A binder for this site on the head completion nuclease from Caudoviricetes had to cover two kinds of surface at once. Aromatic and aliphatic side chains from several strands and a short helix formed a greasy patch, and acidic and basic residues lay around it. The problem was to bury the patch without leaving nearby charges stripped of water and unpaired.

Target sequence: MKWLDNNDSVKWWSSEETIIPYFSRIDQKNRRYFMDFTICFTDESGFDKIVLFEVKPYKETMPPKPPTRMTEKAKARLLKDVHTFETNIDKWRATKSLCDKKNWEFKIITEHTLKKMGMKMIK

Starting binder, a 63-residue minibinder: SNKDLERLWKAFEKSPEAFYNLAEKIFKEIGNEKLLEDVEKARKKGKSKKLLVRIILYYYLNQ

Predicted starting complex, target first:
């Protein structure tokens, strides 16, 4: 990751090292996950800001839609998609709560938000 | 460029191999040996999502 160290506004970054505890409603137990990446940068006022980033396809940020035909195969896929979505909700609620307590930001990056990633974070 | 990042995300959704091949091509063209090493490590370990994350970091920090 040395190639990222040359950005003047970035103080540090990490990849898959920030651990977020959450309660899994599906599994009914406490679990942990690694944030995709974390960036600490100095804002224009000279204060450090920490942002946690999760990379996720847009469809996984939305509730799954029932299929037009409810075959057994389609039912199994829907159940898996629901479990994935509910797990994401549990993770994101916990991450947002942690960020509020620490005065950090949490952002989800999808294919639709790639161009916003660099410009809006610094501002 | 953000166009290259969009192309890379689309390749990632298509297949791991399409993604690795496009990433290799792009980073050879710009001459980034460190990212080329990351592509080969990800190909050997089957860690395409991890590579996508690292590429997103690269484009974010280099605008």
């Amino acid at each position: 990751m040395k190639w990222l160290d040359n950005n003047d506004s970035v103080k540090w970054w990490s990849s898959e090292e920030t651990i977020i505890p959450y309660f899994s409603r599906i599994d009914q137990k406490n679990r942990r996950y690694f944030m995709d990446f974390t960036i600490c940068f100095t804002d224009e006022s000279g204060f450090d800001k920490i942002v946690l980033f999760e990379v996720k396809p847009y469809k996984e940020t939305m509730p799954p839609k029932p299929p037009t035909r409810m075959t057994e195969k389609a039912k199994a896929r829907l159940l898996k998609d629901v479990h994935t979505f509910e797990t994401n909700i549990d993770k994101w609620r916990a991450t947002k709560s942690l960020c509020d307590k620490k005065n950090w930001e949490f952002k989800i990056i999808t294919e639709h938000t790639l161009k916003k990633m660099g410009m809006k974070m610094i501002k | 460029s953000n166009k290259d990042l969009e192309r890379l995300w689309k390749a990632f959704e298509k297949s791991p191999e399409a993604f690795y091949n496009l990433a290799e091509k792009i980073f050879k063209e710009i001459g980034n040996e460190k990212l080329l090493e990351d592509v080969e490590k990800a190909r050997k370990k089957g860690k395409s999502k991890k590579l996508l994350v690292r590429i997103i970091l690269y484009y974010y920090l280099n605008q």

All structures and all gains or losses in binding described here came from computation, and none was checked by experiment.

## Design 1: L35F

Leu35, in the binder's third helix, rested against the target's Trp3. With L35F, predicted affinity fell sharply. The variant could not be placed reliably on the target, so its contacts were unknown. A rigid ring may have been too bulky for the space that leucine filled.

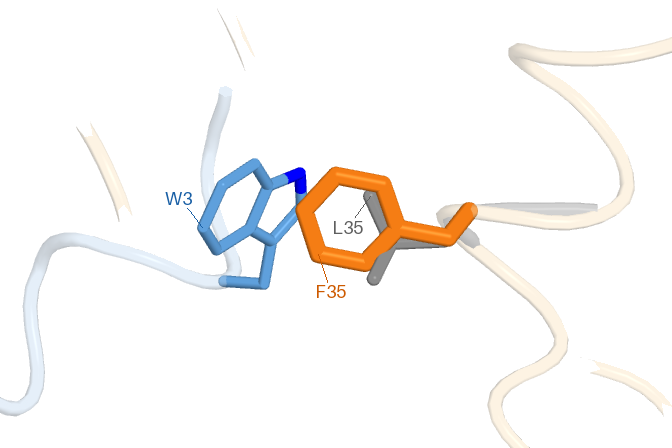
L35F laid onto the earlier pose beside target Trp3, with the old side chain gray, the new one orange and target residues blue. Here and below, any dashes link polar atoms that lie close in one sampled model; the text goes by what most predictions agree on, which may be fewer bonds.

## Design 2: W9R

In the binder's first helix, Trp9 lay across the target's Val55, Lys56, Thr110, Glu111 and Leu114. W9R was computed to be strongly unfavorable, and no trustworthy complex emerged. Arginine might have paired with Glu111, but it probably could not replace a broad aromatic face, and it brought positive charge near the target's Lys56.

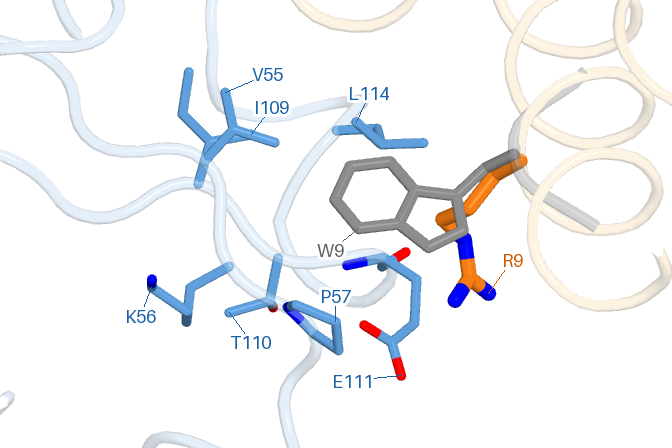
W9R laid onto the earlier pose, with target Val55, Lys56, Thr110, Glu111 and Leu114.

## Design 3: K34L and V53K

The binder's Lys34 touched target Trp3, while Val53, in its fourth helix, met target Asp36, Phe37 and Val55. With K34L and V53K together, the modelled interaction got stronger, and this became the best design so far.

Leu34 contacted the target's Lys2 as well as Trp3. Lys53 kept valine's neighbors and added a salt bridge to Asp36. Lysine plausibly suited this border, since its methylenes could cover nonpolar surface while its tip reached the acid. The binder also shifted: its Glu37 paired with target Lys2, and its Trp9 moved off Val55, Lys56 and Thr110 toward Pro57. The gain could not be assigned to either mutation alone.

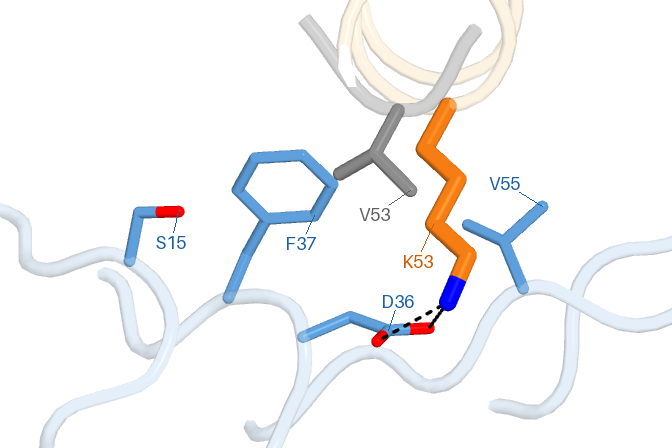
V53K with target Ser15, Asp36, Phe37 and Val55.

## Design 4: W9F

In the shifted pose, binder Trp9 sat against target Pro57 and Glu111. Predicted affinity rose with W9F, which was carried forward. Phe9 kept both partners. The binder's Leu5 traded target Leu114 for Glu111, and its Ile56 gained Thr110 and Glu111. The smaller ring may have let the helices settle closer while preserving aromatic packing against proline.

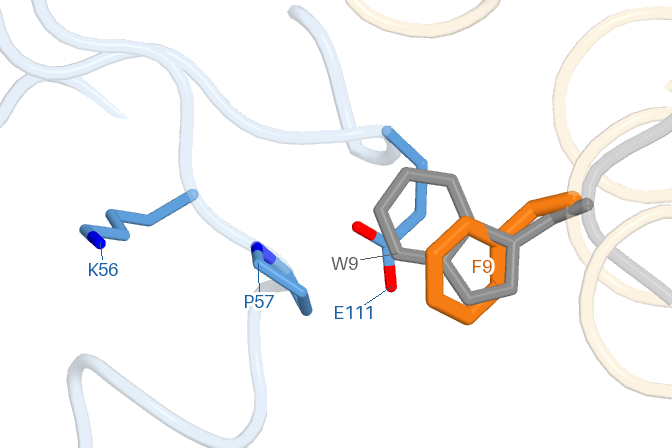
W9F with target Lys56, Pro57 and Glu111.

## Design 5: D38E and L61K

D38E lengthened a binder side chain that hydrogen-bonded to target Trp3, and L61K replaced a leucine packed against the same tryptophan. The pair was predicted to bind far worse than the best design so far, and its placement was uncertain. A charge pushed into the greasy patch was a likely cause, although a disturbed hydrogen bond could also have contributed.

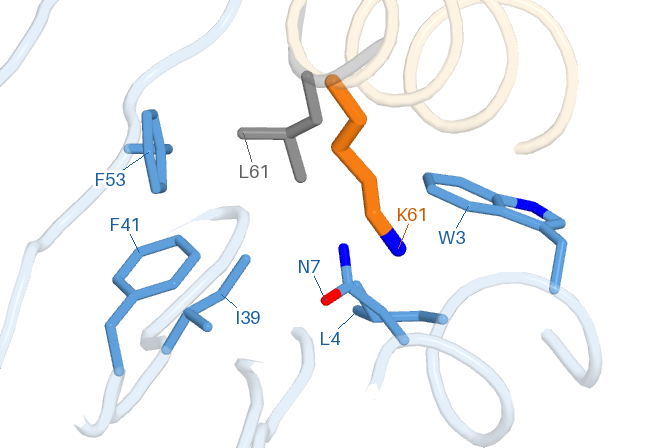
L61K laid onto the earlier pose, with target Trp3, Leu4, Ile39, Phe41 and Phe53.

## Design 6: F9D and L61A

The binder's Phe9 contacted target Pro57 and Glu111, and its Leu61 contacted Trp3. Combining F9D with L61A was expected to hurt badly. No dependable binding geometry was found. Aspartate would have removed the ring and put an acid beside Glu111, while alanine would have left Trp3 less covered. Either might have caused the loss.

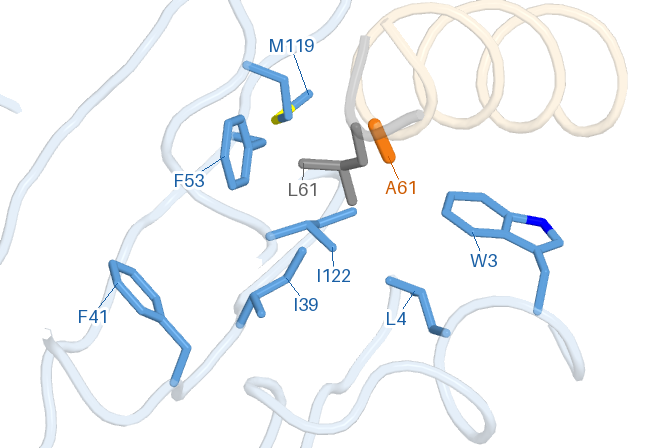
L61A with target Trp3, Leu4, Ile39, Phe41 and Phe53.

## Design 7: I56S

Ile56, in the binder's fourth helix, touched target Val55, Ile109, Thr110 and Glu111. I56S was computed to be favorable and joined the best design so far.

Ser56 retained only Val55. Elsewhere, binder Glu6 gained target Glu111 and His112, and binder Tyr60 lost Lys107. These contacts did not readily explain the gain. Possibly the branched isoleucine had crowded the polar loop around Thr110 and Glu111, and a small hydroxyl side chain fitted more easily.

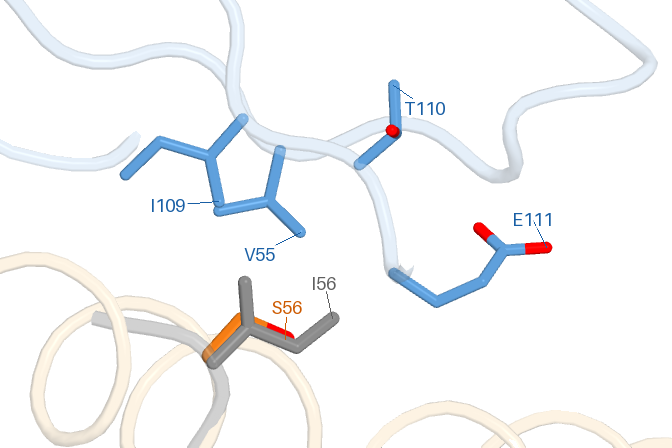
I56S with target Val55, Ile109, Thr110 and Glu111.

## Design 8: L57W

Binder Leu57 nestled among the target's Trp3, Phe37, Ile39 and Phe53. The modelled interaction became much weaker with L57W, and the complex could no longer be modelled with confidence. Tryptophan was hydrophobic enough for these neighbors but probably too large for the space between them.

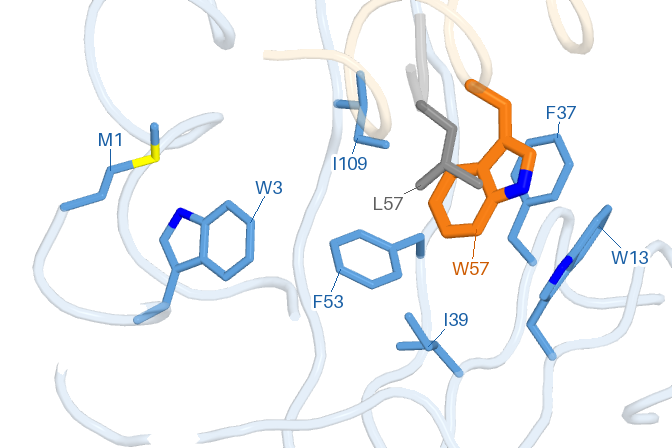
L57W with target Trp3, Trp13, Phe37, Ile39 and Phe53.

## Design 9: Y60F

The binder's Tyr60 lay against target Phe53, Ile109 and Thr113. Y60F left predicted affinity essentially unchanged, so tyrosine stayed. Phe60 kept Phe53 and Ile109 and exchanged Thr113 for Lys107. The ring seemed to supply the useful packing, with little added by the hydroxyl.

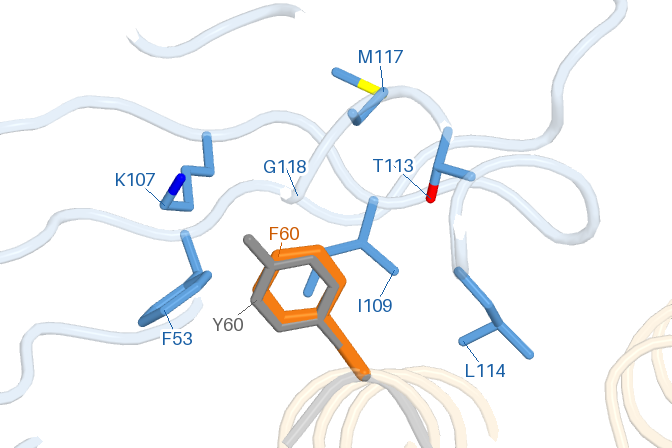
Y60F with target Phe53, Lys107, Ile109 and Thr113.

## Design 10: Q63E

At the binder's C-terminus, Gln63 grazed target Leu114, Lys115 and Lys116. Q63E was computed to be neutral and was not kept. Glu63 only brushed Leu114 and paired with neither lysine, perhaps because a mobile, solvated chain end gained little from nearby charges.

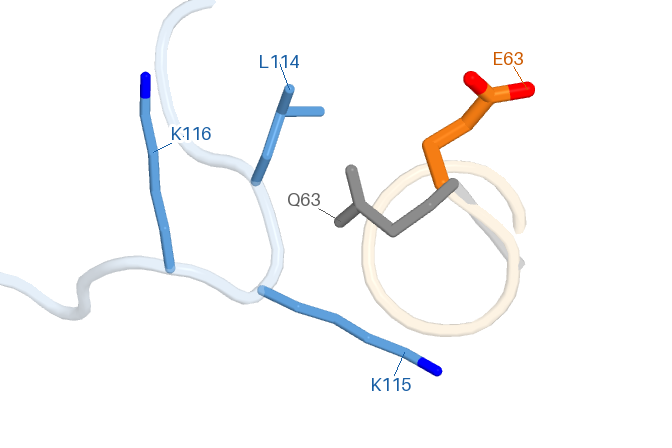
Q63E with target Leu114, Lys115 and Lys116.

## Design 11: E6V

Binder Glu6 touched target Glu111 and His112 and hydrogen-bonded to the histidine. With E6V, the binder was predicted to bind about as well as the best design so far, which stood. Val6 contacted only Glu111, while binder Tyr60 regained target Lys107. The hydrogen bond was apparently worth little, or its loss was offset by removing an acid from beside Glu111.

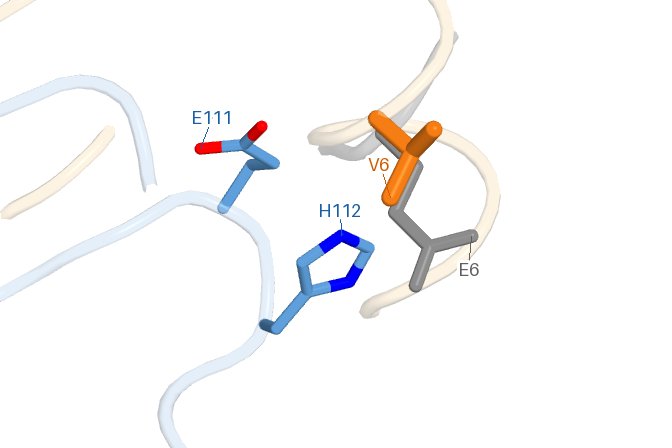
E6V with target Glu111 and His112.

## Design 12: R54K

The binder's Arg54 leaned on target Met1 and Phe37. R54K was expected neither to help nor to hurt, and arginine remained. Lys54 held the same contacts, suggesting that the long aliphatic stem shared by both residues mattered more than the type of charged tip.

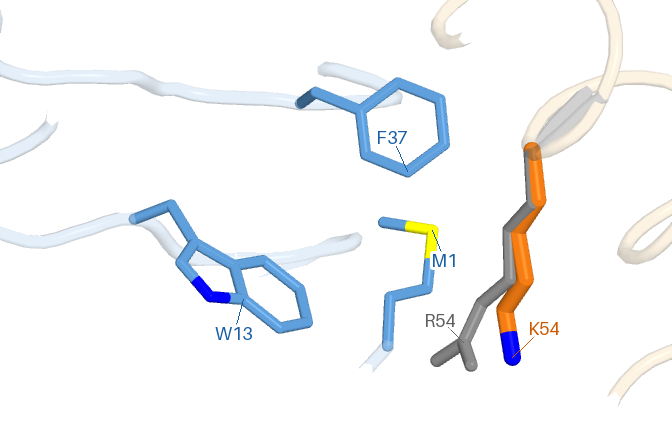
R54K with target Met1, Trp13 and Phe37.

## Design 13: E37Q

Binder Glu37 formed a salt bridge with target Lys2. The modelled interaction held steady with E37Q, which was not adopted. Gln37 made only glancing contact with the lysine. The ion pair probably contributed little because water competed for both charges.

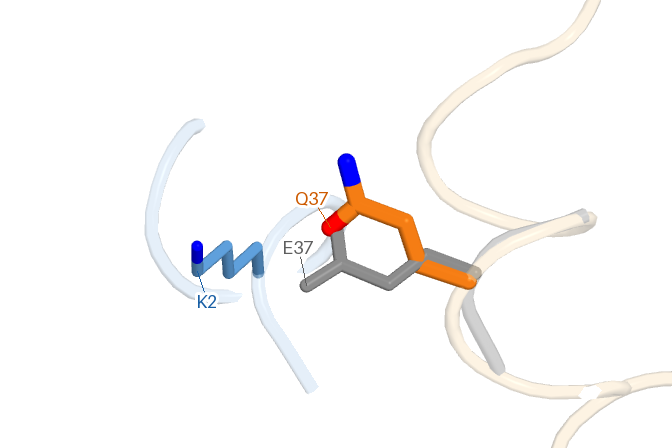
E37Q with target Lys2.

## Design 14: E6R and F9Y

E6R reversed the charge of the binder residue touching target Glu111 and His112, and F9Y added a hydroxyl to the ring against Pro57 and Glu111. Together they made no appreciable difference to predicted affinity, and neither was retained.

Arg6 kept both neighbors but lost the hydrogen bond and formed no salt bridge. Tyr9 packed as phenylalanine had, while binder Ser56 lost target Val55. Both substitutions looked tolerated, though opposing effects could have cancelled.

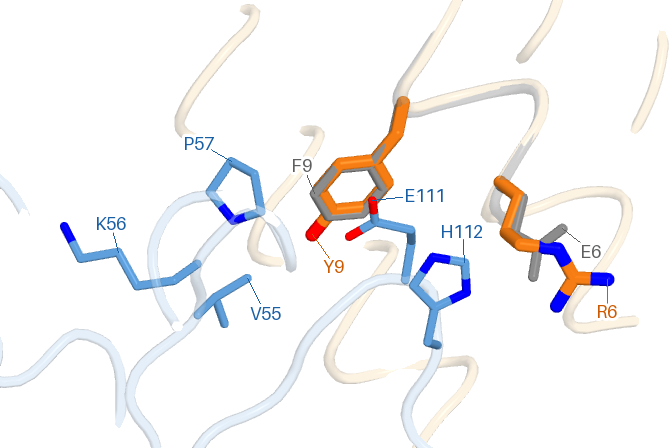
E6R and F9Y with target Val55, Lys56, Pro57, Glu111 and His112.

## Design 15: L57Q

L57Q placed an amide where binder Leu57 met target Trp3, Phe37, Ile39 and Phe53. Predicted affinity dropped steeply, and no credible arrangement of the two chains was obtained. Glutamine was close to leucine in size, but burying it among these side chains probably cost hydrogen bonds to water. Taken with L57W, this suggested that both size and hydrophobicity mattered here.

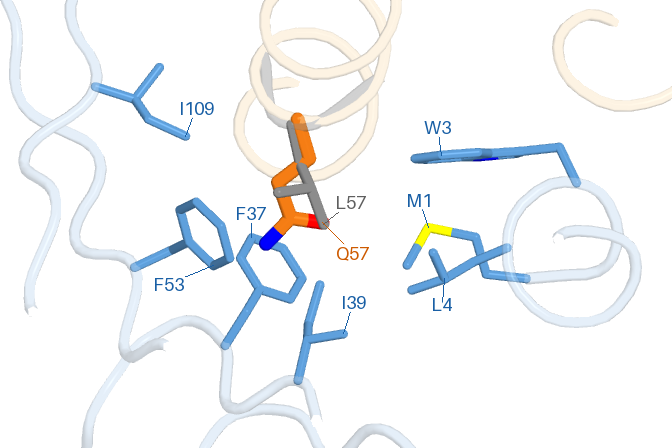
L57Q laid onto the earlier pose, with target Trp3, Phe37, Ile39 and Phe53.

## Design 16: E6Q

E6Q removed the charge from binder Glu6, which lay against target Glu111 and hydrogen-bonded to His112. It was computed to be neither favorable nor unfavorable, so glutamate stayed. Gln6 preserved both contacts and the hydrogen bond. As with valine and arginine, the result pointed to a permissive position at the edge of the interface.

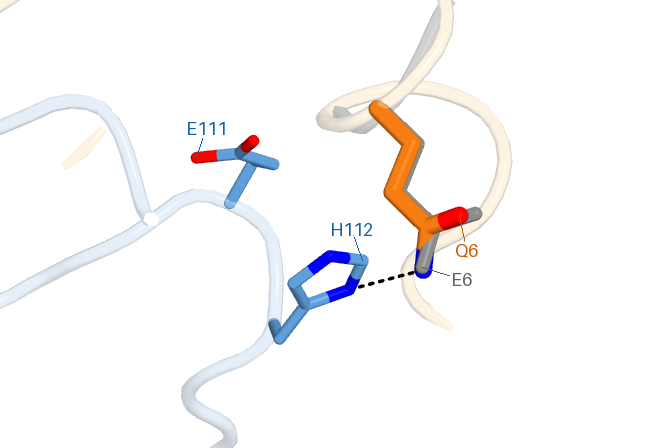
E6Q with target Glu111 and His112.

## What the predictions favored

The best design overall was design 7, carrying W9F, K34L, V53K and I56S. It was predicted to bind far better than the starting binder, and its interface was modelled with confidence.

Final sequence: SNKDLERLFKAFEKSPEAFYNLAEKIFKEIGNELLLEDVEKARKKGKSKKLLKRISLYYYLNQ

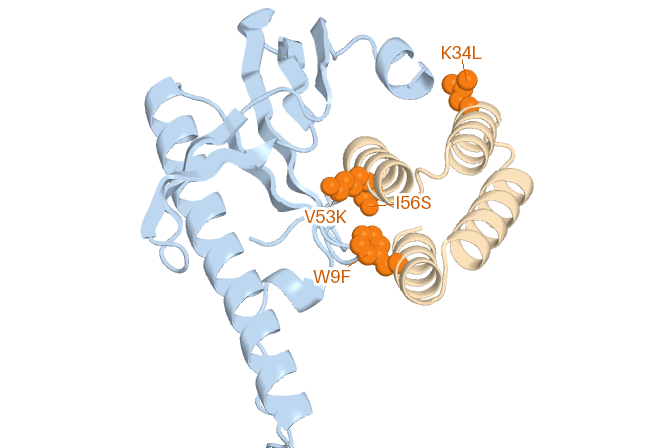
The whole final complex, with the target pale blue, the binder pale orange and side chains that differ from the start as orange spheres.

The predictions favored a closely fitted nonpolar center. Binder Leu57 filled the space among target Trp3, Phe37, Ile39 and Phe53. Leu34, Tyr58 and Leu61 helped cover Trp3, and an aromatic ring at position 60 covered Phe53 and Ile109. Beside this center, the favored residues were an aromatic at position 9 against target Pro57, with phenylalanine ahead of tryptophan, and a small serine at position 56. Lys53 paired with target Asp36, although its benefit was seen only together with Leu34. Binder positions 6, 37, 54 and 63 tolerated the substitutions tried, with no predicted gain.

The changes to avoid, according to the predictions, were tryptophan or glutamine at binder position 57 and, at least in the starting pose, phenylalanine at 35 or arginine at 9. Aspartate at 9 and lysine or alanine at 61 also looked risky, though each was tested only alongside another mutation.